# Shaping a minibinder against a bacterial 4Fe-4S dicluster protein

The surface this binder covers is built from two cysteine-containing loops and the short helices beside them. It offers a hydrophobic patch, exposed backbone groups and a few charged side chains. It belongs to a bacterial 4Fe-4S dicluster domain-containing protein, and the binder is a helical minibinder of 91 residues. All structures and binding effects described here are predicted, not measured.

Target sequence: MAETRVQEGKAAGAVEQPSPGKSLPRIEVIADFCKGCEICVVMCPRNVLEMRADPSRWVGSVVVVVRPEACTRCMLCEVHCPDFAIKVF

Starting binder: GPSMERLIRVWKYVKKHVTIFVEENGRLPSKEEVRRLADEVRDLLIENGVSLKDFKRFMKSIVKVIDKYYKIDSKESKLKIKFQKMVLNNL

Structure prediction before any mutation:
């Protein structure tokens, strides 16, 4: 029991960052605005984003953040979204 | 850098205006409505120290990517994209 406390929070949350800034960028997806066009995924040079299939939505998919620690705040996803569905802070 | 941040700031203003307009009105803008937004953009470029030439190049590159890759058949999105093109053509 004590020897299995591998849930030492540091070990489990050891990922502080690959982002070069002091704080990790925050990436918000407004799923209701997303039309599933995939442009943001194509434009992201750091593979931060992926499309997730979502059959419950009329558009069938939505973008999700999968590697937030790789984001550099380059803004390419936000500036290229025609539906204002992704924002980077 | 700072000049890229300023380009993005002005572009975000355009996107916000276009999005709100299309959501509220459901139609393309009149020629006068396009001209008024284009005038606001020119004022913002001056206020932010961004050249019109640089902003037009930046905006054109974004619009080209959207035209090439956007395949969703949404009336709302088509209106927003066309409004953005109309603004670019009036800068």
């Amino acid at each position: 029991m004590a020897e299995t406390r591998v849930q030492e929070g540091k070990a489990a949350g050891a990922v502080e960052q690959p982002s070069p800034g002091k704080s990790l960028p925050r990436i918000e997806v407004i799923a209701d605005f997303c039309k599933g066009c995939e442009i943001c995924v194509v434009m992201c040079p750091r593979n931060v984003l992926e499309m997730r299939a979502d059959p419950s939505r009329w558009v069938g998919s939505v973008v999700v953040v999968v590697r937030p620690e790789a984001c550099t705040r380059c803004m390419l996803c936000e500036v290229h979204c025609p539906d204002f569905a992704i924002k980077v802070f | 850098g700072p000049s890229m941040e300023r380009l993005i700031r002005v572009w975000k203003y355009v996107k916000k205006h276009v999005t709100i307009f299309v959501e509220e009105n459901g139609r393309l803008p009149s020629k006068e409505e396009v001209r008024r937004l284009a005038d606001e953009v020119r004022d913002l470029l001056i206020e932010n120290g961004v050249s019109l030439k640089d902003f037009k190049r930046f905006m054109k590159s974004i619009v080209k990517v959207i035209d090439k890759y956007y395949k969703i058949d949404s009336k709302e999105s088509k209106l927003k994209i066309k409004f953005q093109k109309m603004v670019l053509n009036n800068l």

Target residues are always labelled as such, and all others belong to the binder. At the start, helix 1 lies against target M75, E78, V79 and F84. Helix 3 covers target I39, M43, V79, H80 and P82, the following loop reaches target K35 and C37, and helix 4 meets target P82 and D83. Each round mutates the parent, meaning the best design so far, and is judged against it.

## Round 1: positions 69 and 80

The mutations are Y to F at position 69 and K to V at position 80. Y69 rests on target I39, while K80 forms a salt bridge with target D83 and a hydrogen bond to the backbone of target P82. The variant shows essentially unchanged predicted binding, so the parent stays.

F69 keeps the contact without a hydroxyl. V80 only grazes target P82, but Y70 now leans on target D83, which may offset the lost polar bonds.

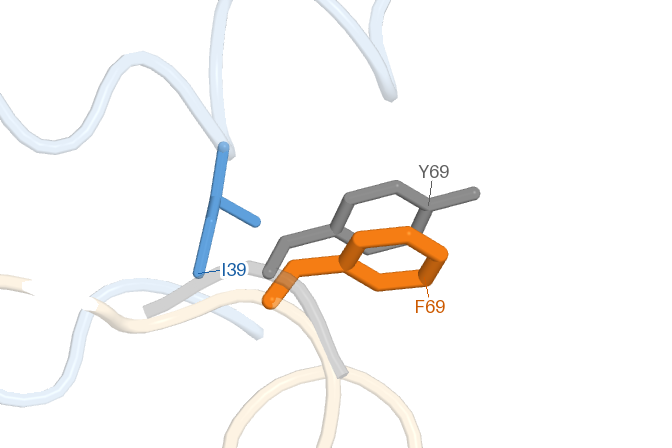
Y to F at position 69 beside target I39, with the old side chain gray, the new one orange and target residues blue. Each close-up shows one of several predicted models, with close polar atoms joined by dashes; the discussion ignores those that don't recur across predictions.

## Round 2: positions 12 and 72

Next come K to R at position 12 and I to H at position 72. K12 pairs with target E78, and I72 touches target K35 and C37. When introduced into this binder, the mutations are predicted to improve binding greatly, and the variant becomes the parent.

R12 keeps the salt bridge, lies against target E78 and adds a hydrogen bond to the backbone of target V88. H72 bonds to the backbone of target K35 and contacts target G36 and C37. Arginine's branched tip and histidine's polar ring both offer extra hydrogen bonding, which probably helps, though their contributions cannot be separated.

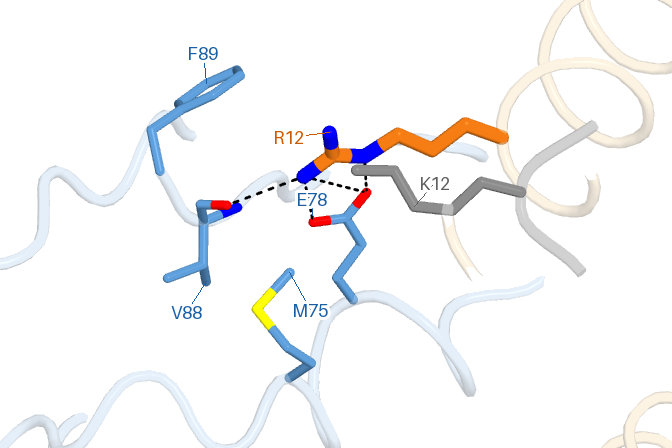
K to R at position 12, with target M75, E78, V88 and F89.

## Round 3: positions 15 and 65

This round combines K to L at position 15 with V to L at position 65. K15 donates hydrogen bonds to the backbone of target E78 and C81 and touches target F84. V65 sits against target M43 and H80. In simulations of the complex, the variant binds far less favorably than the parent and is dropped.

No reliable binding arrangement emerges. Leucine cannot replace lysine's hydrogen bonds, and it may also fit poorly at position 65.

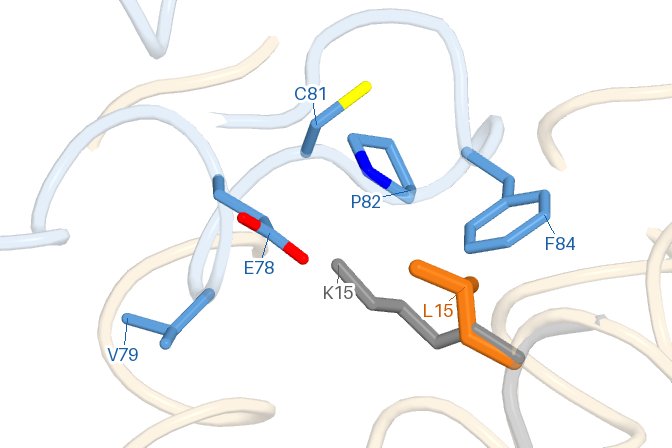
K to L at position 15, overlaid on the parent's pose, near target E78, C81 and F84.

## Round 4: positions 76 and 84

Here the mutations are E to D at position 76 and Q to Y at position 84. E76 just brushes target K35, and Q84 hydrogen-bonds to the backbone of target P82. The variant shows about the same computed binding and is not kept.

D76 remains peripheral. Y84 preserves the hydrogen bond and adds packing against target P82, while I66 gains contact with target H80 and P82. These additions bring no clear benefit here.

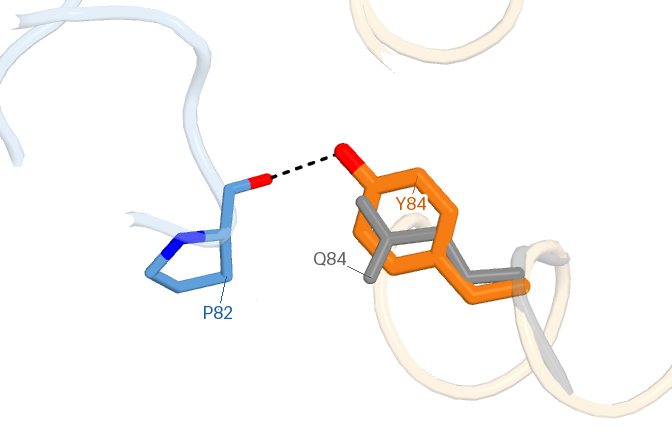
Q to Y at position 84 beside target P82.

## Round 5: positions 65 and 80

V to L at position 65 returns, now with K to T at position 80. V65 contacts target M43 and H80, and K80 pairs with target D83. Introducing both is predicted to impair binding severely, so neither is kept.

Again the binder cannot be placed with confidence. L65 is shared with round 3, which casts suspicion on its shape, but threonine also removes a salt bridge.

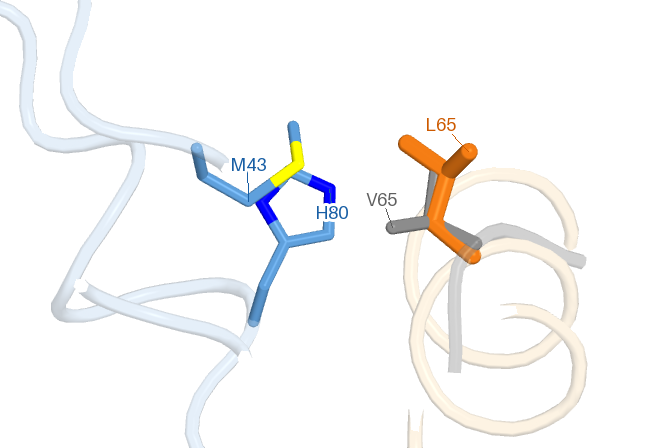
V to L at position 65, overlaid on the parent's pose, with target M43 and H80.

## Round 6: positions 69 and 70

Neighboring tyrosines change: Y to I at position 69 and Y to R at position 70. In this parent, Y69 touches target V42, and Y70 covers target C37 and I39. The simulated variant binds much less favorably, and the parent stands.

I69 still reaches target I39 and V42, but R70 finds no lasting contact, and H72 slips off target C37. A flexible, charged side chain is probably a poor substitute for a ring on this nonpolar spot.

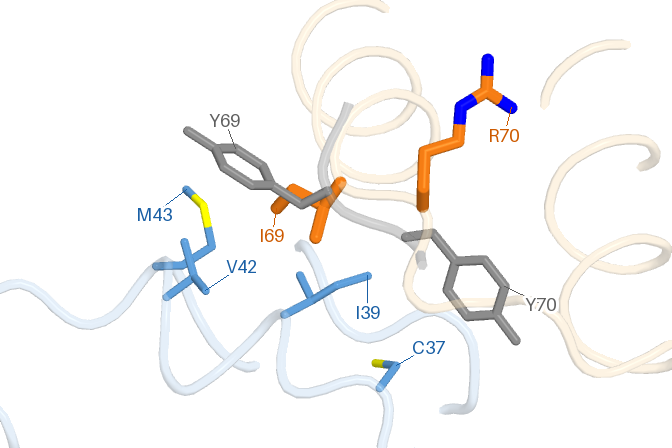
Y to I at position 69 and Y to R at position 70, with target C37, I39, V42 and M43.

## Round 7: positions 27 and 84

R to K at position 27 accompanies another try of Q to Y at position 84. R27 lies in a loop with no stable target contact, and Q84 bonds to the backbone of target P82. The variant shows better predicted binding and becomes the parent.

K27 also makes no stable contact. Y84 keeps the bond and lies against target P82, a common pairing of aromatic ring and proline. I66 gains target H80 and P82, as in round 4, and E23 now forms a salt bridge with target K35. That bridge may explain why the two rounds differ, but neither mutation can take sole credit.

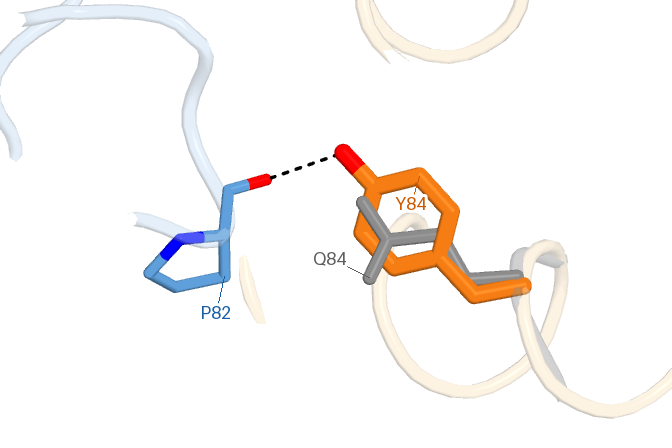
Q to Y at position 84, with target P82.

## Round 8: positions 12 and 81

The mutations are R to E at position 12 and I to F at position 81. R12 engages target E78 and V88, while I81 rests on target P82. In this binder, the pair is expected to weaken binding sharply and is discarded.

F81 still touches the proline, but E12 puts a negative charge beside target E78. Along helix 1, K16, T19 and E23 also lose contacts. Repulsion may contribute, as may the bulk of F81.

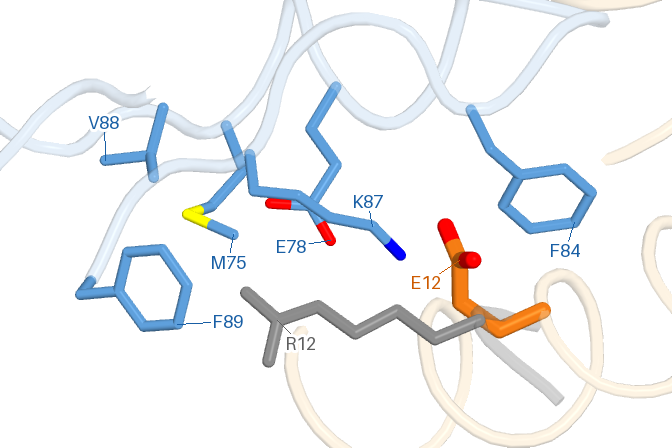
R to E at position 12, with target E78, F84, K87 and V88.

## Round 9: positions 72 and 77

This round makes H to G at position 72 and S to I at position 77. H72 now lies along target G36, C37 and E38, bonding to the backbone of the first two. S77 hydrogen-bonds to target D83. In simulations, the variant binds about as favorably as the parent, which is retained.

G72 loses its hold, while I77 lies against target K35, P82 and D83, and T19 bonds to the backbone of target D83. The gains plausibly balance the losses.

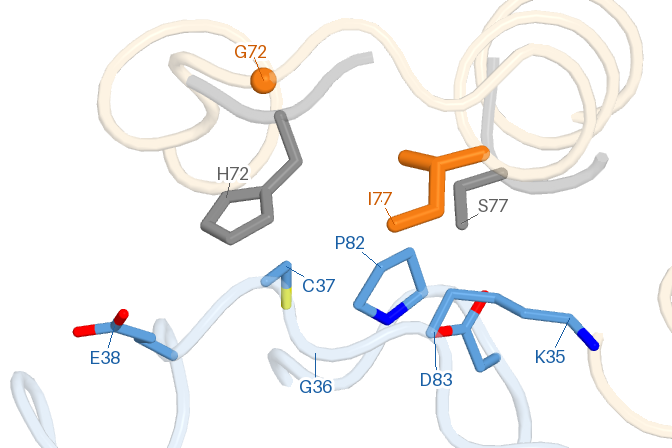
H to G at position 72 and S to I at position 77, with target K35 through E38, P82 and D83.

## Round 10: positions 62 and 65

Helix 3 receives I to V at position 62 and V to M at position 65. I62 touches target V79 and H80, and V65 touches target M43 and H80. The variant shows little change in modelled binding and is not adopted.

The shorter V62 reaches only target V79, which F58 now also contacts. M65 keeps both partners. A longer side chain can therefore fit here, perhaps because methionine is flexible or because V62 makes room.

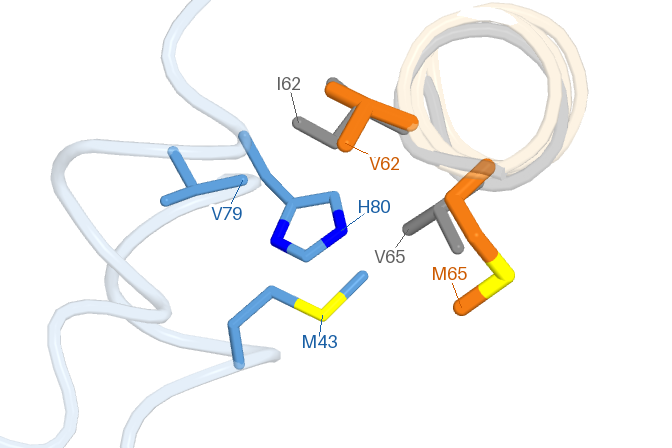
I to V at position 62 and V to M at position 65, with target M43, V79 and H80.

## Round 11: positions 15 and 65

The mutations are K to F at position 15 and V to Y at position 65. K15 bonds to the backbone of target E78 and C81, and V65 lies on target M43 and H80. Together they are predicted to impair binding greatly, so the parent stays.

The model yields no trustworthy complex. Phenylalanine cannot supply lysine's hydrogen bonds, and either rigid ring may crowd the interface.

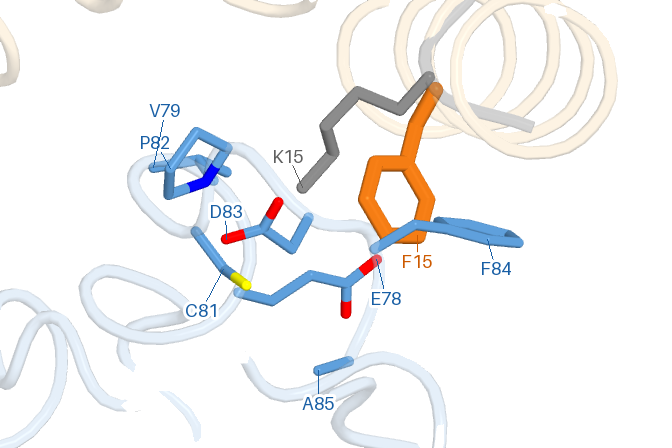
K to F at position 15, overlaid on the parent's pose, near target E78, C81 and F84.

## Round 12: positions 19 and 62

Next are T to I at position 19 and I to N at position 62. T19 contacts target F33 and F84, and I62 contacts target V79 and H80. In the simulated complex, the variant binds far less favorably and is set aside.

I19 shifts to target D83 and F84, N62 keeps the same neighbors, and the E23 salt bridge disappears. Burying a polar amide against target V79 is a likely cost, although I19 may share the blame.

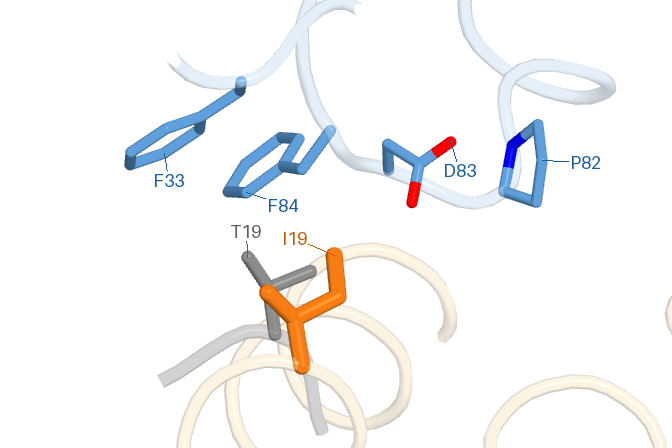
T to I at position 19, with target F33, P82, D83 and F84.

## Round 13: positions 15 and 16

Helix 1 takes K to V at position 15 and K to L at position 16. Both lysines touch target F84, and K15 also bonds to the target backbone. The variant shows much poorer predicted binding and is dropped.

Both replacements still touch target F84, but the bonds to target E78 and C81 are gone. This suggests that packing cannot stand in for the amino group of K15, though losing the charge of K16 may also matter.

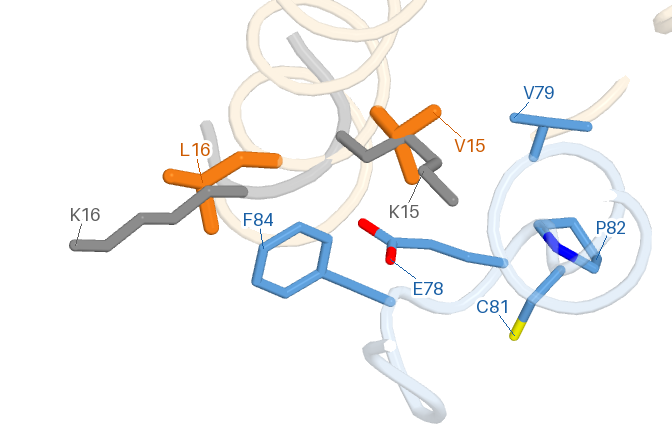
K to V at position 15 and K to L at position 16, with target E78, C81 and F84.

## Round 14: positions 7 and 67

The mutations are L to M at position 7, in helix 1, and D to E at position 67, in helix 3. Neither original residue holds a persistent target contact. When introduced, they have no appreciable effect on computed binding and are not kept.

The new side chains do not engage the target either, as fits conservative changes outside the contact surface.

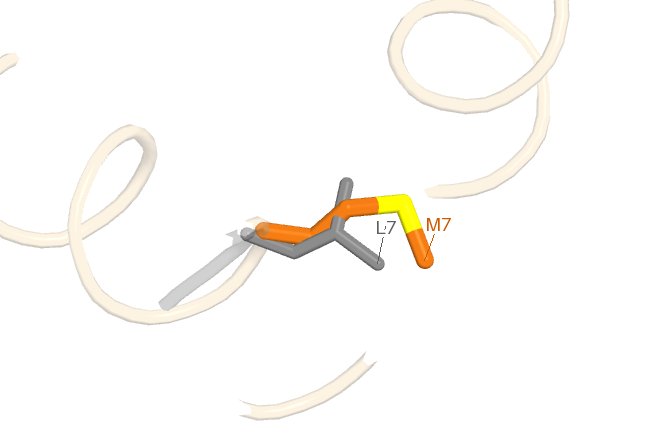
L to M at position 7, with no target residue near enough to draw.

## Round 15: positions 12 and 19

This round pairs R to D at position 12 with T to N at position 19. R12 engages target E78 and V88, and T19 touches target F33 and F84. In simulations, the variant binds about as well as the parent, which stays.

D12 sits near the like charge of target E78 but touches target F84. N19 bonds to the backbone of target P82, and Y70 gains target P82 and D83. These contacts may compensate, so a negative charge at position 12 cannot by itself account for round 8.

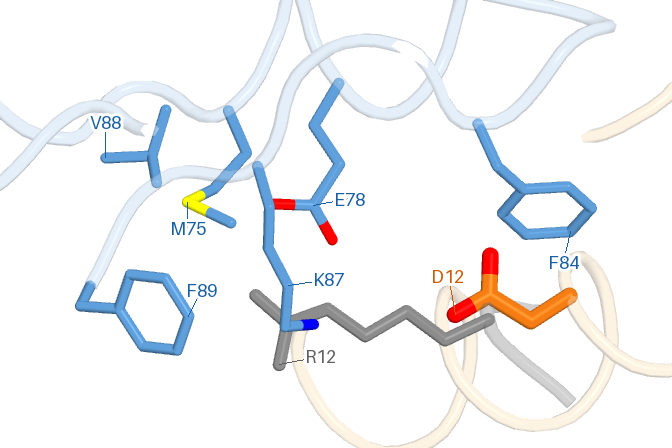
R to D at position 12, with target E78, F84, K87 and V88.

## Round 16: positions 12 and 70

Here the mutations are R to K at position 12 and Y to H at position 70. R12 links target E78 and V88, and Y70 covers target C37 and I39. The variant shows far poorer modelled binding and is rejected.

K12 keeps the salt bridge but loses the backbone bond, and H70 makes no sustained contact. As in round 6, losing the tyrosine's packing is a plausible cause, here alongside lost contacts in helix 1.

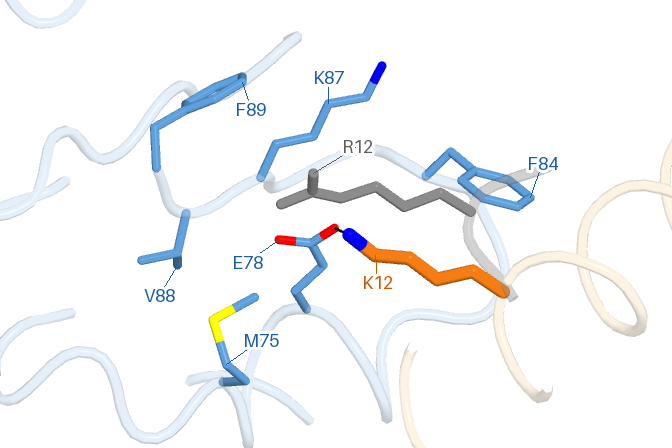
R to K at position 12, with target E78, F84, K87 and V88.

## Round 17: positions 77 and 80

Helix 4 receives S to N at position 77 and K to A at position 80. S77 hydrogen-bonds to target D83, and K80 forms a salt bridge with it. Introducing the pair is predicted to impair binding strongly, so the parent remains.

N77 lies against target K35, and A80 scarcely reaches the target. Rounds 1 and 9 each tolerate losing one of these partners of target D83, so losing both may be the problem.

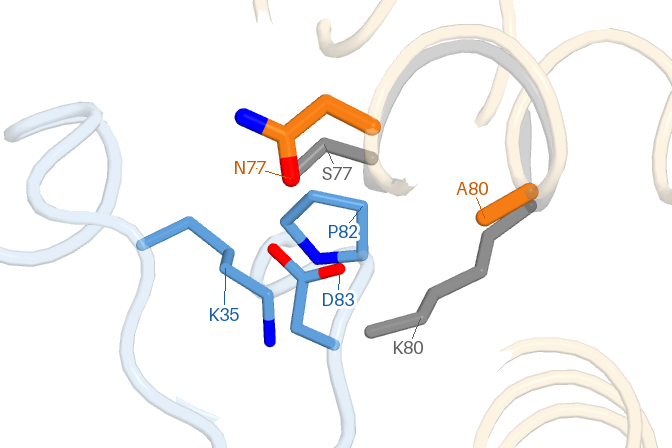
S to N at position 77 and K to A at position 80, with target K35, P82 and D83.

## What this target wants

The best design comes from round 7. It carries K to R at position 12, R to K at position 27, I to H at position 72 and Q to Y at position 84. Its interface is modelled with confidence, and its predicted binding is far better than that of the starting binder.

Final binder: GPSMERLIRVWRYVKKHVTIFVEENGKLPSKEEVRRLADEVRDLLIENGVSLKDFKRFMKSIVKVIDKYYKHDSKESKLKIKFYKMVLNNL

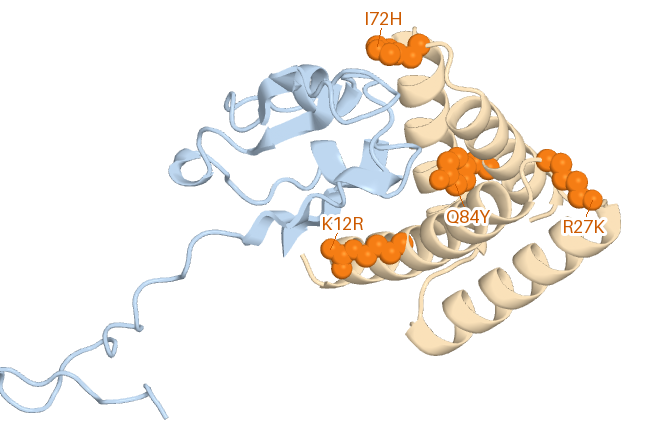
The final complex, with the target pale blue, the binder pale orange and side chains that differ from the start as orange spheres.

The predictions favor a hydrophobic center ringed by polar bonds, although paired mutations leave individual roles as inferences. I8, W11, I62, V65, I66 and I81 form that center on target M43, M75, V79, H80 and P82. Y70 covers target C37 and I39, and Y84 adds a ring against target P82. Around them, the predictions favor lysine at position 15 for the target backbone and at least one partner for target D83 at position 77 or 80. R12 and H72 together bring the largest predicted gain, yet each can be replaced when other contacts appear.

The changes to avoid are those that accompany large predicted losses: nonpolar residues at position 15, arginine or histidine at 70, a polar residue at 62, leucine or tyrosine at 65, and removal of both helix 4 bonds to target D83.